The target is an NlpC/P60 family protein from Actinomycetota.

Target sequence: MDAGGDRSRARPDPRAGPAAREPGSRPARRAARSPDRRGLTTTQTLICRSGVAPVRAAPDDSSEQVTQALAGEPLTIEERRGGWARIRTAYDYPGWVREDALGSGDPQLPAPREGDPVAEARAYLGAPYEWGGLSERGIDCSGLVHMAYRRLGRLIPRDAHQQEVAAIEIDKAEARPGDLVCFGDHGRAHHIAFWLGQGRILHATAREGVNAVVEEPLENVDARPVRFARLTNR

Starting minibinder sequence: QAISAREFLRRVAGPRYRGRKFLGRSPPPLAREMLDDYRRGTSATAEAFLERFRPRLSPESVAELEQIAGI

In silico complex, binder last:
């Protein structure tokens, strides 16, 4: 099983979130279910109750924001530590979230629907660039691609290189609006954009002087090598 | 295979590498600390730089930086 990337590529699965550990025979036969057993691995799903909650690399407000959890998003709880929960998102992405952003409730993820990912991504035009961001208040390059698909009810991987691996590489001559443009070493993309055709892309960029979601010529991105890829239907 | 911290950070801060994403218009506090380390030359080697910041970086970010540094 596993986490975010579950469709044809990464993981599917889960039920299990974090270091899910069934009550096993090895620890013994005690039936103790006291609160002091909270350290035992138990798979539980909570909902993000905050509008936007940072998901971090460590249980520390000063650590890297690796993604965000949005209101209504279900998170599998793998561990709790001092006001923090180690979680796994529905797209199988791990990180730490402050416990006060979590609560019980019904998951609120967009239902599958037909649509154009580029049209969904255009809802973010002008949003400032934010590393690890997934909202109109700040979003990063792979976050834009991820959210365009999430808004159509499809959970794709979070990071650019994961999105590249999940896609099928195509020749530029076959590229169509809505395909992806990947930048960086093959299989290790560090930047990603939507192809719009006619030499233009839609992306969130931290480039000085821009720092936002924009549509612009591909040649404005000075990163190499460049590849084209397609996320197929599922 | 170690390179100087200054050369390592030059590669990370350059337009071709992921580190530029850390340095957007409103960089988070961690990114500002990493940039300040670079500008001041506080870490003598890439290893020293990574040891300072590793506890606050994702494993993916660490792996990417290690690859750029050649370690």
């Amino acid at each position: 099983m596993d986490a975010g990337g579950d469709r044809s590529r990464a993981r599917p699965d889960p039920r299990a979130g974090p270091a899910a550990r069934e009550p096993g025979s090895r620890p013994a036969r005690r039936a103790a279910r006291s609160p002091d057993r909270r350290g035992l691995t138990t798979t539980q799903t909570l909902i993000c109750r905050s509008g936007v909650a940072p998901v971090r690399a460590a249980p520390d407000d000063s650590s890297e924001q690796v993604t965000q959890a949005l209101a209504g998003e279900p998170l599998t709880i793998e561990e709790r530590r001092g006001g923090w929960a180690r979680i796994r998102t529905a797209y199988d992405y791990p990180g730490w979230v402050r416990e006060d952003a979590l609560g019980s409730g019904d998951p609120q993820l967009p239902a599958p629907r037909e649509g154009d990912p580029v049209a969904e991504a255009r809802a973010y035009l002008g949003a400032p660039y934010e590393w690890g961001g997934l909202s109109e208040r700040g979003i990063d390059c792979s976050g834009l691609v991820h959210m365009a698909y999430r808004r159509l009810g499809r959970l794709i991987p979070r990071d650019a290189h994961q999105q590249e691996v999940a896609a099928i590489e195509i020749d530029k001559a076959e590229a169509r609006p809505g395909d992806l443009v990947c930048f960086g070493d093959h299989g290790r993309a560090h930047h990603i954009a939507f192809w719009l055709g006619q030499g233009r892309i839609l992306h969130a960029t931290a480039r000085e002087g821009v720092n936002a979601v924009v549509e612009e010529p591909l040649e404005n991105v000075d990163a190499r090598p460049v590849r084209f890829a397609r996320l197929t239907n599922r | 295979q170690a390179i100087s911290a200054r050369e390592f950070l030059r590669r990370v801060a350059g337009p071709r590498y992921r580190g530029r994403k850390f340095l957007g218009r409103s960089p988070p506090p961690l990114a500002r600390e990493m940039l300040d380390d670079y500008r001041r030359g506080t870490s003598a080697t890439a290893e020293a730089f990574l040891e300072r910041f590793r506890p606050r970086l994702s494993p993916e970010s660490v792996a990417e930086l290690e690859q750029i540094a050649g370690i």

All structures here are computed rather than measured, so every effect on binding should be read as a prediction.

The first mutant changes binder glutamate 60 to valine, in helix 5, where the glutamate lies close to the target's Asp159. It ranks higher and becomes the working design. Val60 rests against target Trp131, and the binder shifts: its Arg25 replaces Lys21 on that ring, its Pro27 meets target Ser63, and its Leu30 leaves target Glu64. The gain probably comes from trading repulsion between acids for a nonpolar contact.

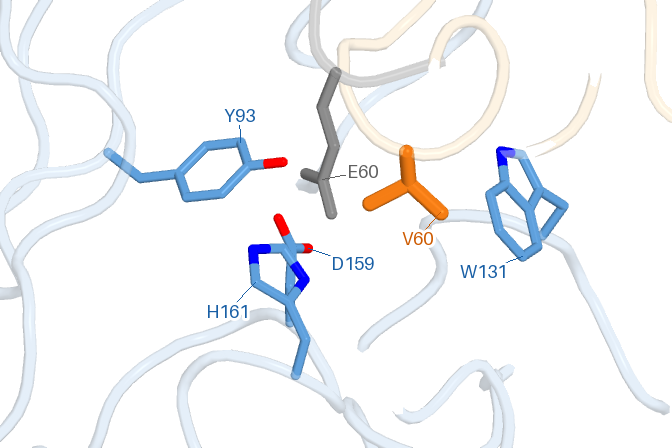
Glutamate 60 (gray) to valine (orange), with target Tyr93, Trp131, Asp159 and His161 in blue. In every panel, a dashed line is a polar contact in that particular model; the text goes by what most predictions agree on, which may be fewer bonds.

The next mutant combines arginine 56 to tyrosine, proline 59 to glutamine and valine 60 to aspartate. Binder Arg56 engages the target loop from Ser62 to Glu64, Pro59 has no steady partner, and Val60 touches target Trp131. The predicted loss is large, and the binder cannot be placed reliably. Returning an acid near target Asp159 may contribute, though no edit is isolated.

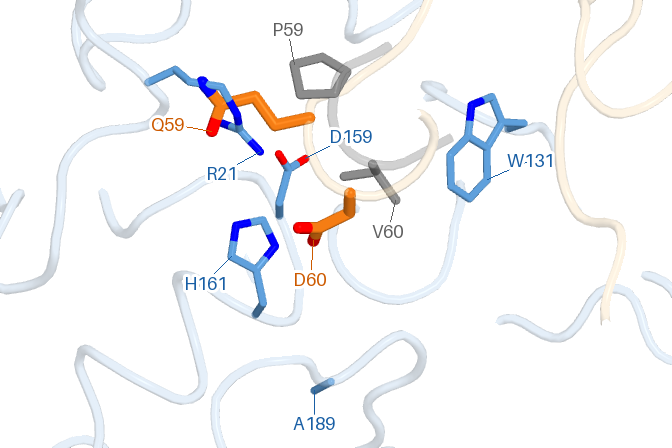
Valine 60 to aspartate and proline 59 to glutamine, overlaid on the earlier pose near target Trp131, Asp159 and His161.

Glutamine 1 to methionine and tyrosine 17 to leucine alter the binder's N terminus and helix 2, at positions with no steady hold on the target. This mutant ranks lower. Neither new residue makes contact, but the pose moves, bringing binder Leu30 onto target Ser63 and Glu64 while binder Arg25 and Pro27 leave target Trp131 and Ser63. Contacts at the edited sites do not explain the result.

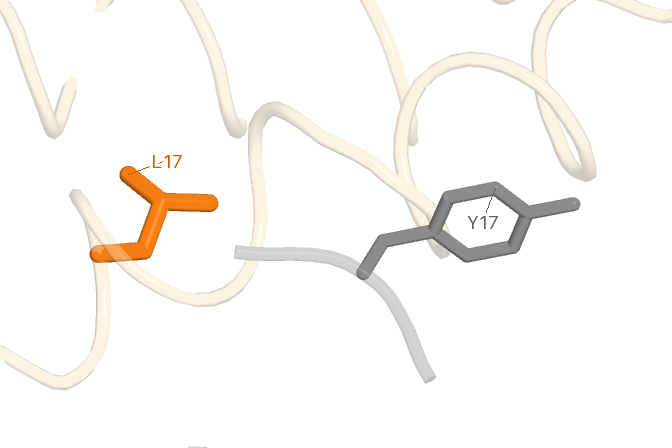
Tyrosine 17 to leucine, with the old binder overlaid on the new pose and no target residue near enough to draw.

Proline 27 to glutamine comes with leucine 30 to threonine and valine 60 to isoleucine. Binder Pro27 lies against target Ser62 and Ser63, Leu30 grazes the same loop, and Val60 meets target Trp131. The calculation strongly disfavors the combination and finds no dependable pose. Losing proline's rigidity may loosen the binder loop, although either other edit could also matter.

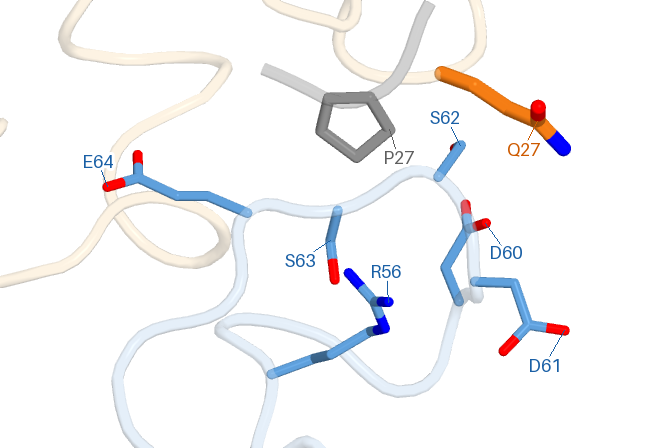
Proline 27 to glutamine, overlaid on the earlier pose beside target Asp61, Ser62, Ser63 and Glu64.

Another mutant changes lysine 21 to arginine, glutamate 47 to arginine and valine 60 to glutamate. Binder Lys21 brushes target Ala206, Glu47 in helix 4 has no partner, and Val60 sits on target Trp131. It ranks far lower, with no clear docking position. The edit at 60 reverses the earlier gain, making renewed repulsion a plausible part of the cause.

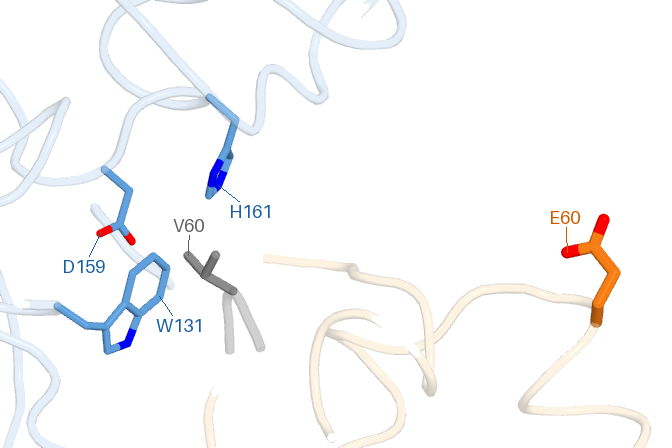
Valine 60 to glutamate, overlaid on the earlier pose near target Trp131, Asp159 and His161.

Arginine 25 to methionine, proline 27 to serine and serine 58 to methionine all fall in binder loops. Arg25 touches target Trp131, Pro27 touches target Ser62 and Ser63, and Ser58 hydrogen bonds to target Glu64 through both backbone and side chain. A large predicted loss follows, and the placement becomes uncertain. Methionine cannot replace the serine hydroxyl, which offers one possible explanation.

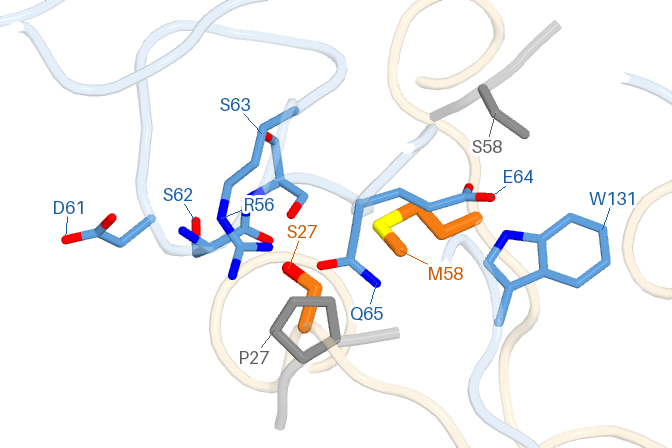
Serine 58 to methionine and proline 27 to serine, overlaid on the earlier pose by target Ser62, Ser63 and Glu64.

Phenylalanine 22 to leucine and tyrosine 38 to leucine, in helices 2 and 3, now accompany arginine 25 to methionine. Of these binder residues, only Arg25 steadily touches the target, at Trp131. The mutant ranks far higher, and all three edits enter the working design. Met25 keeps the ring contact, while the leucines have no steady partners. In the shifted pose, binder Ser26 meets target Trp131 and bonds backbone to backbone with target Gln65; binder Leu30 regains target Glu64, and Pro27 leaves target Ser63. An uncharged, flexible residue at 25 may let the loop settle, but the leucines could also act through the fold.

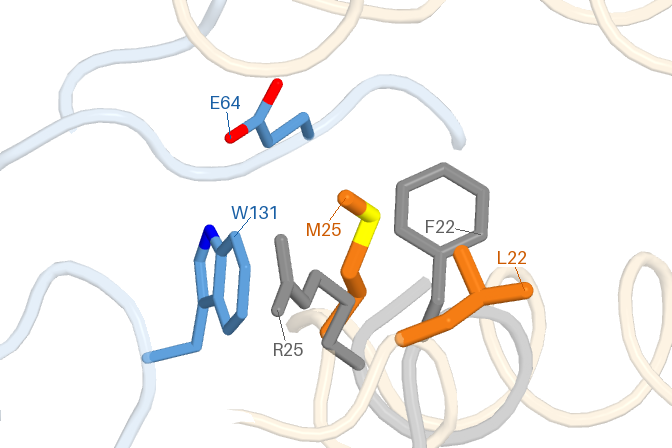
Arginine 25 to methionine and phenylalanine 22 to leucine, with target Glu64 and Trp131.

Serine 26 to isoleucine is paired with glutamine 67 to glutamate. Binder Ser26 holds target Gln65 and Trp131, while Gln67 in helix 5 hydrogen bonds to target Asp185. The pair is strongly disfavored. The binder adopts a different pose in which neither new residue makes steady contact. A branched side chain may crowd the loop, and the new acid may repel target Asp185.

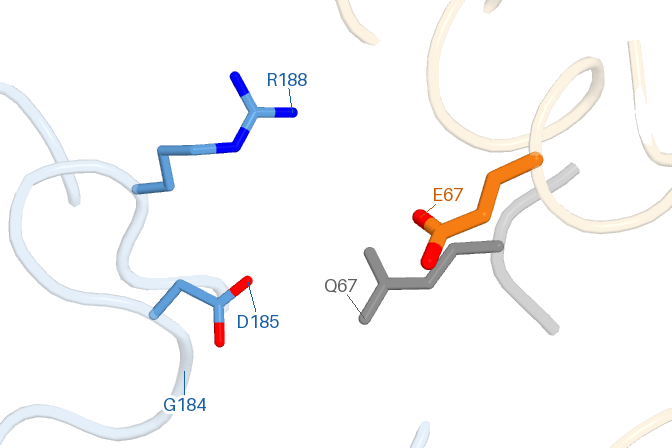
Glutamine 67 to glutamate, with target Gly184, Asp185 and Arg188.

Leucine 57 to asparagine is a single edit in the binder loop before helix 5, where the leucine only skims target Ala57 and Glu64. The result is a large predicted loss, without a reliable pose. Such light contact hardly explains it. More likely, the leucine's hydrophobic bulk supports the binder's own structure, positioning its neighbors Arg56 and Ser58.

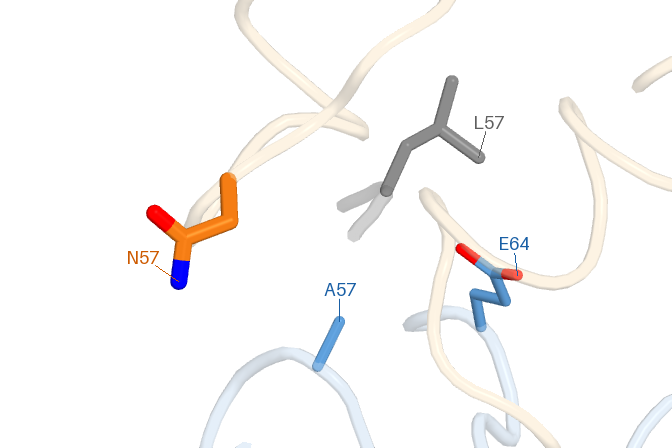
Leucine 57 to asparagine, overlaid on the earlier pose near target Ala57 and Glu64.

Methionine 25 to glutamine, valine 60 to glutamate and valine 62 to alanine come next. In the working design, Met25 lies on target Trp131, Val60 now lies on target His161, and Val62 has no steady partner. This mutant ranks far lower. Gln25 moves to target Ala206 and Glu60 to target Arg9 and Ala10, while binder Ser26 lets go of target Gln65 and Trp131. Polar replacements seem ill suited to these ring contacts, though their effects cannot be separated.

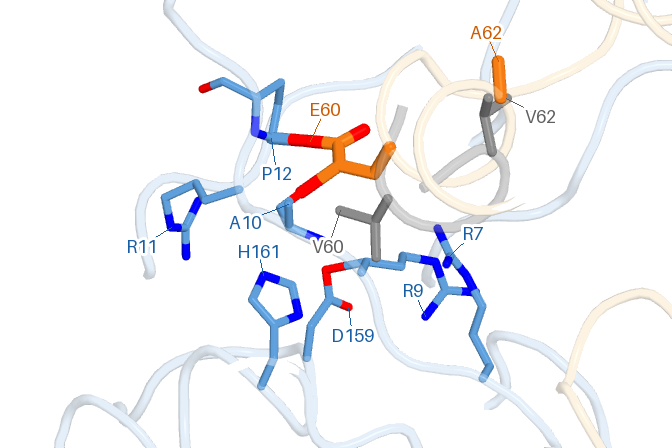
Valine 60 to glutamate and valine 62 to alanine, with target Arg9, Ala10, Asp159 and His161.

Lysine 21 to leucine is tested with methionine 25 to phenylalanine. Binder Lys21 lightly touches target Trp131 and Glu208, and Met25 rests on that same tryptophan. The calculation disfavors the pair. Phe25 still meets the ring in a shifted pose, but Leu21 has no steady contact. A rigid aromatic may fit less well than methionine, or the lysine's charge may be missed.

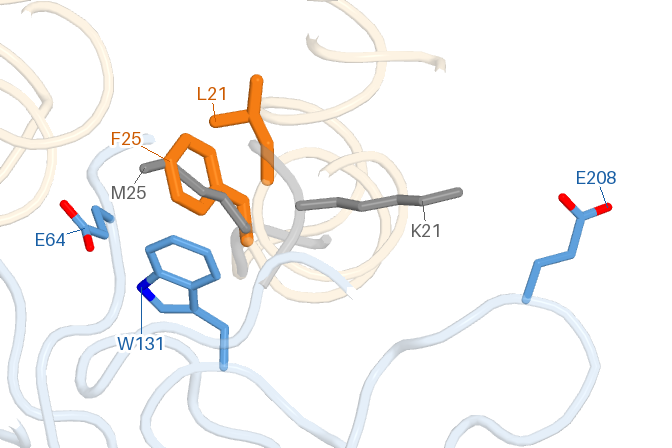
Lysine 21 to leucine and methionine 25 to phenylalanine, with target Glu64, Trp131 and Glu208.

Proline 15 to arginine and arginine 56 to alanine alter helices 1 and 4. Binder Pro15 grazes target Asp222, while Arg56 hydrogen bonds to target Ser62, touches Ser63 and pairs with the Glu64 backbone. The outcome is a predicted gain, and both edits are carried forward. Ala56 gives up target Ser62 but keeps the other contacts, suggesting that the long side chain is dispensable. Arg15 finds no steady partner, yet the pose shifts so that binder Arg16 forms a salt bridge with target Asp222 and binder Tyr17 meets target His191. The benefit appears indirect and cannot be assigned to either edit.

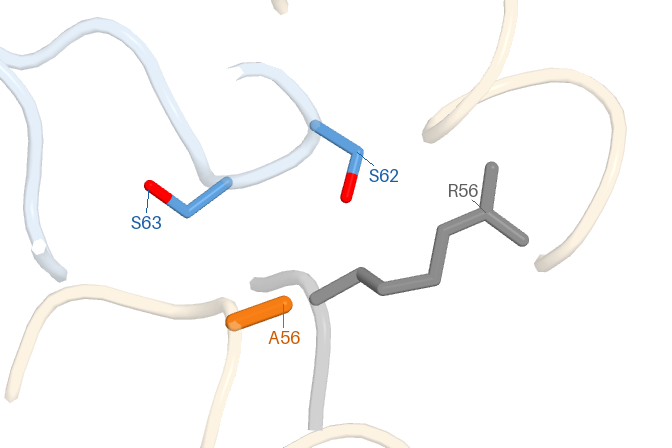
Arginine 56 to alanine, with target Ser62 and Ser63.

Lysine 21 to arginine and valine 60 to phenylalanine both enlarge binder side chains. Lys21 now hydrogen bonds to target His191 and the His190 backbone, and Val60 touches target His161. The mutant ranks far lower, and no trustworthy pose emerges. Either site may lack room for the larger group.

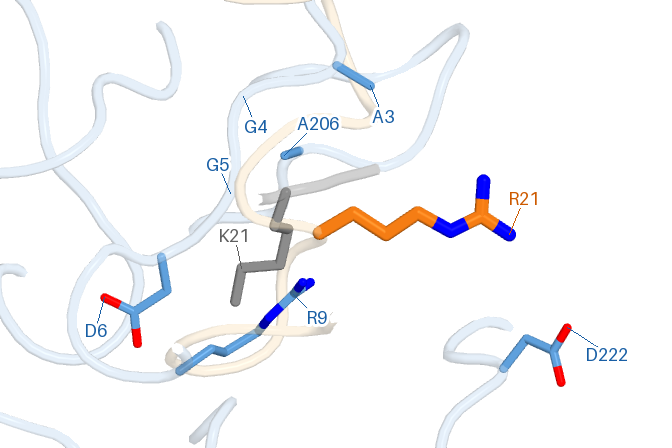
Lysine 21 to arginine, overlaid on the earlier pose with target Asp6, Arg9, Ala206 and Asp222.

Leucine 57 to arginine comes with alanine 63 to serine. Binder Leu57 still only skims target Ala57 and Glu64, and Ala63 in helix 5 makes no steady contact. The calculation strongly disfavors this mutant and cannot settle its placement. Although the serine may contribute, the result agrees with the asparagine mutant in suggesting that position 57 needs a hydrophobic residue.

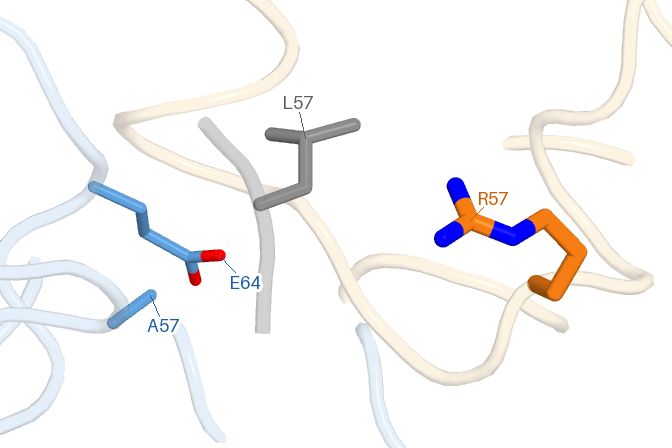
Leucine 57 to arginine, overlaid on the earlier pose near target Ala57 and Glu64.

Tyrosine 17 to leucine returns, this time alone. The binder's tyrosine now lies against target His191, Ala206 and Arg207, and hydrogen bonds to Thr205 and the Ala206 backbone. The predicted loss is large. The pose moves, and Leu17 touches target Ala3 instead. Leucine has neither a flat ring nor a hydroxyl, and this site probably rewards having both.

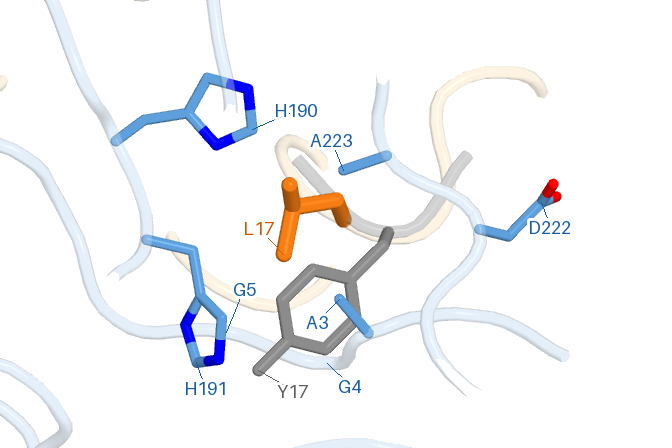
Tyrosine 17 to leucine, with target Ala3, His190, His191 and Asp222.

Arginine 16 to alanine, tyrosine 17 to glutamine and arginine 18 to lysine change consecutive binder residues. Arg16 pairs with target Asp222, Tyr17 occupies the site by target His191 and Thr205, and Arg18 leans on target His190. Together they rank far lower. Lys18 keeps its histidine contact, but the salt bridge disappears and Gln17 touches only target Arg207. The changes at 16 and 17 are the likelier causes, and the shifted pose also costs binder Met25 and Ser26 some contacts.

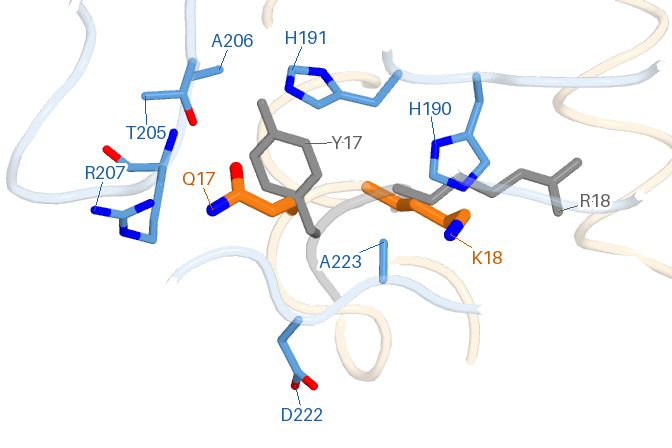
Tyrosine 17 to glutamine and arginine 18 to lysine, with target His190, His191, Thr205 and Arg207.

Lysine 21 to arginine is paired with glutamate 64 to glycine. Binder Lys21 bonds to target His190 and His191, whereas the binder's own Glu64, in helix 5, has no steady partner. This mutant is strongly disfavored. Arg21 bonds only to target His190, and Gly64 brushes target Arg9. As the pose shifts, binder Tyr17 loses part of its hold and Arg18 leaves target His190. Arginine's broad tip may disturb this cluster, or glycine may weaken the helix.

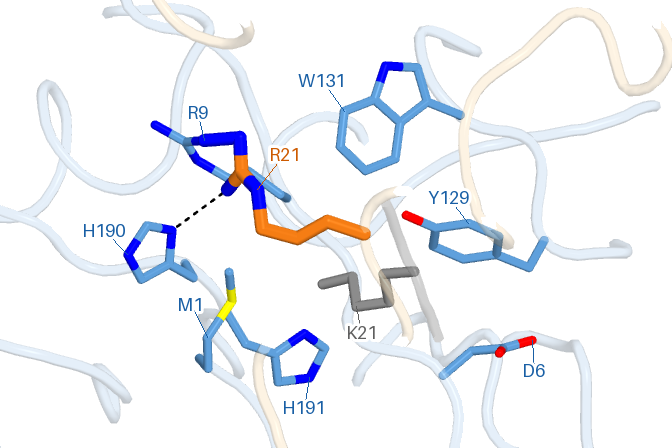
Lysine 21 to arginine, with target Tyr129, Trp131, His190 and His191.

The best design overall carries proline 15 to arginine, phenylalanine 22 to leucine, arginine 25 to methionine, tyrosine 38 to leucine, arginine 56 to alanine and glutamate 60 to valine. It ranks far higher than the start, and its interface is predicted with confidence.

Final sequence: QAISAREFLRRVAGRRYRGRKLLGMSPPPLAREMLDDLRRGTSATAEAFLERFRPALSPVSVAELEQIAGI

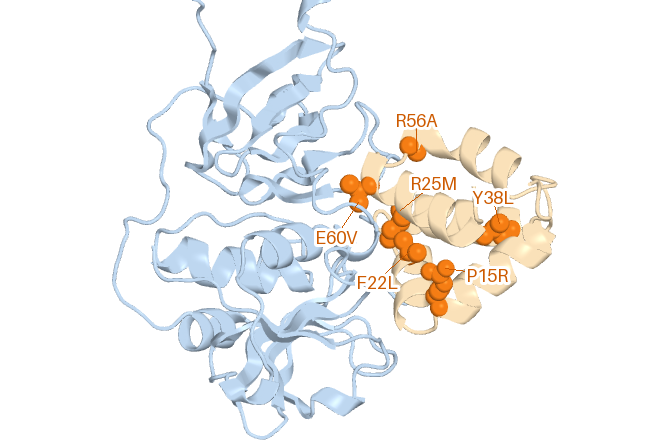
The final complex, with the target pale blue, the binder pale orange and side chains that differ from the start as orange spheres.

The predictions favor a binder that engages several patches of this target. Around target His190, His191, Thr205 and Asp222, they favor tyrosine at binder position 17, supported by arginine at 16 and lysine at 21; of these, only the tyrosine is tested alone. At target Trp131 and Gln65, they favor flexible, nonpolar methionine at 25 and a small serine at 26. Along the target loop from Ser62 to Glu64, binder Pro27 and Leu30 supply packing, Ser58 and Ser61 supply hydrogen bonds, and alanine suffices at 56, where the backbone does the bonding.

Binder position 60, near target Asp159 and His161, fares best with a compact nonpolar side chain, and position 57 with leucine despite its light contact. The calculations argue most directly against an acid at 60, a polar residue at 57 and loss of the tyrosine at 17. With less certainty, because the edits come in combinations, they also disfavor arginine at 21 and added bulk at 26, 58 or 60.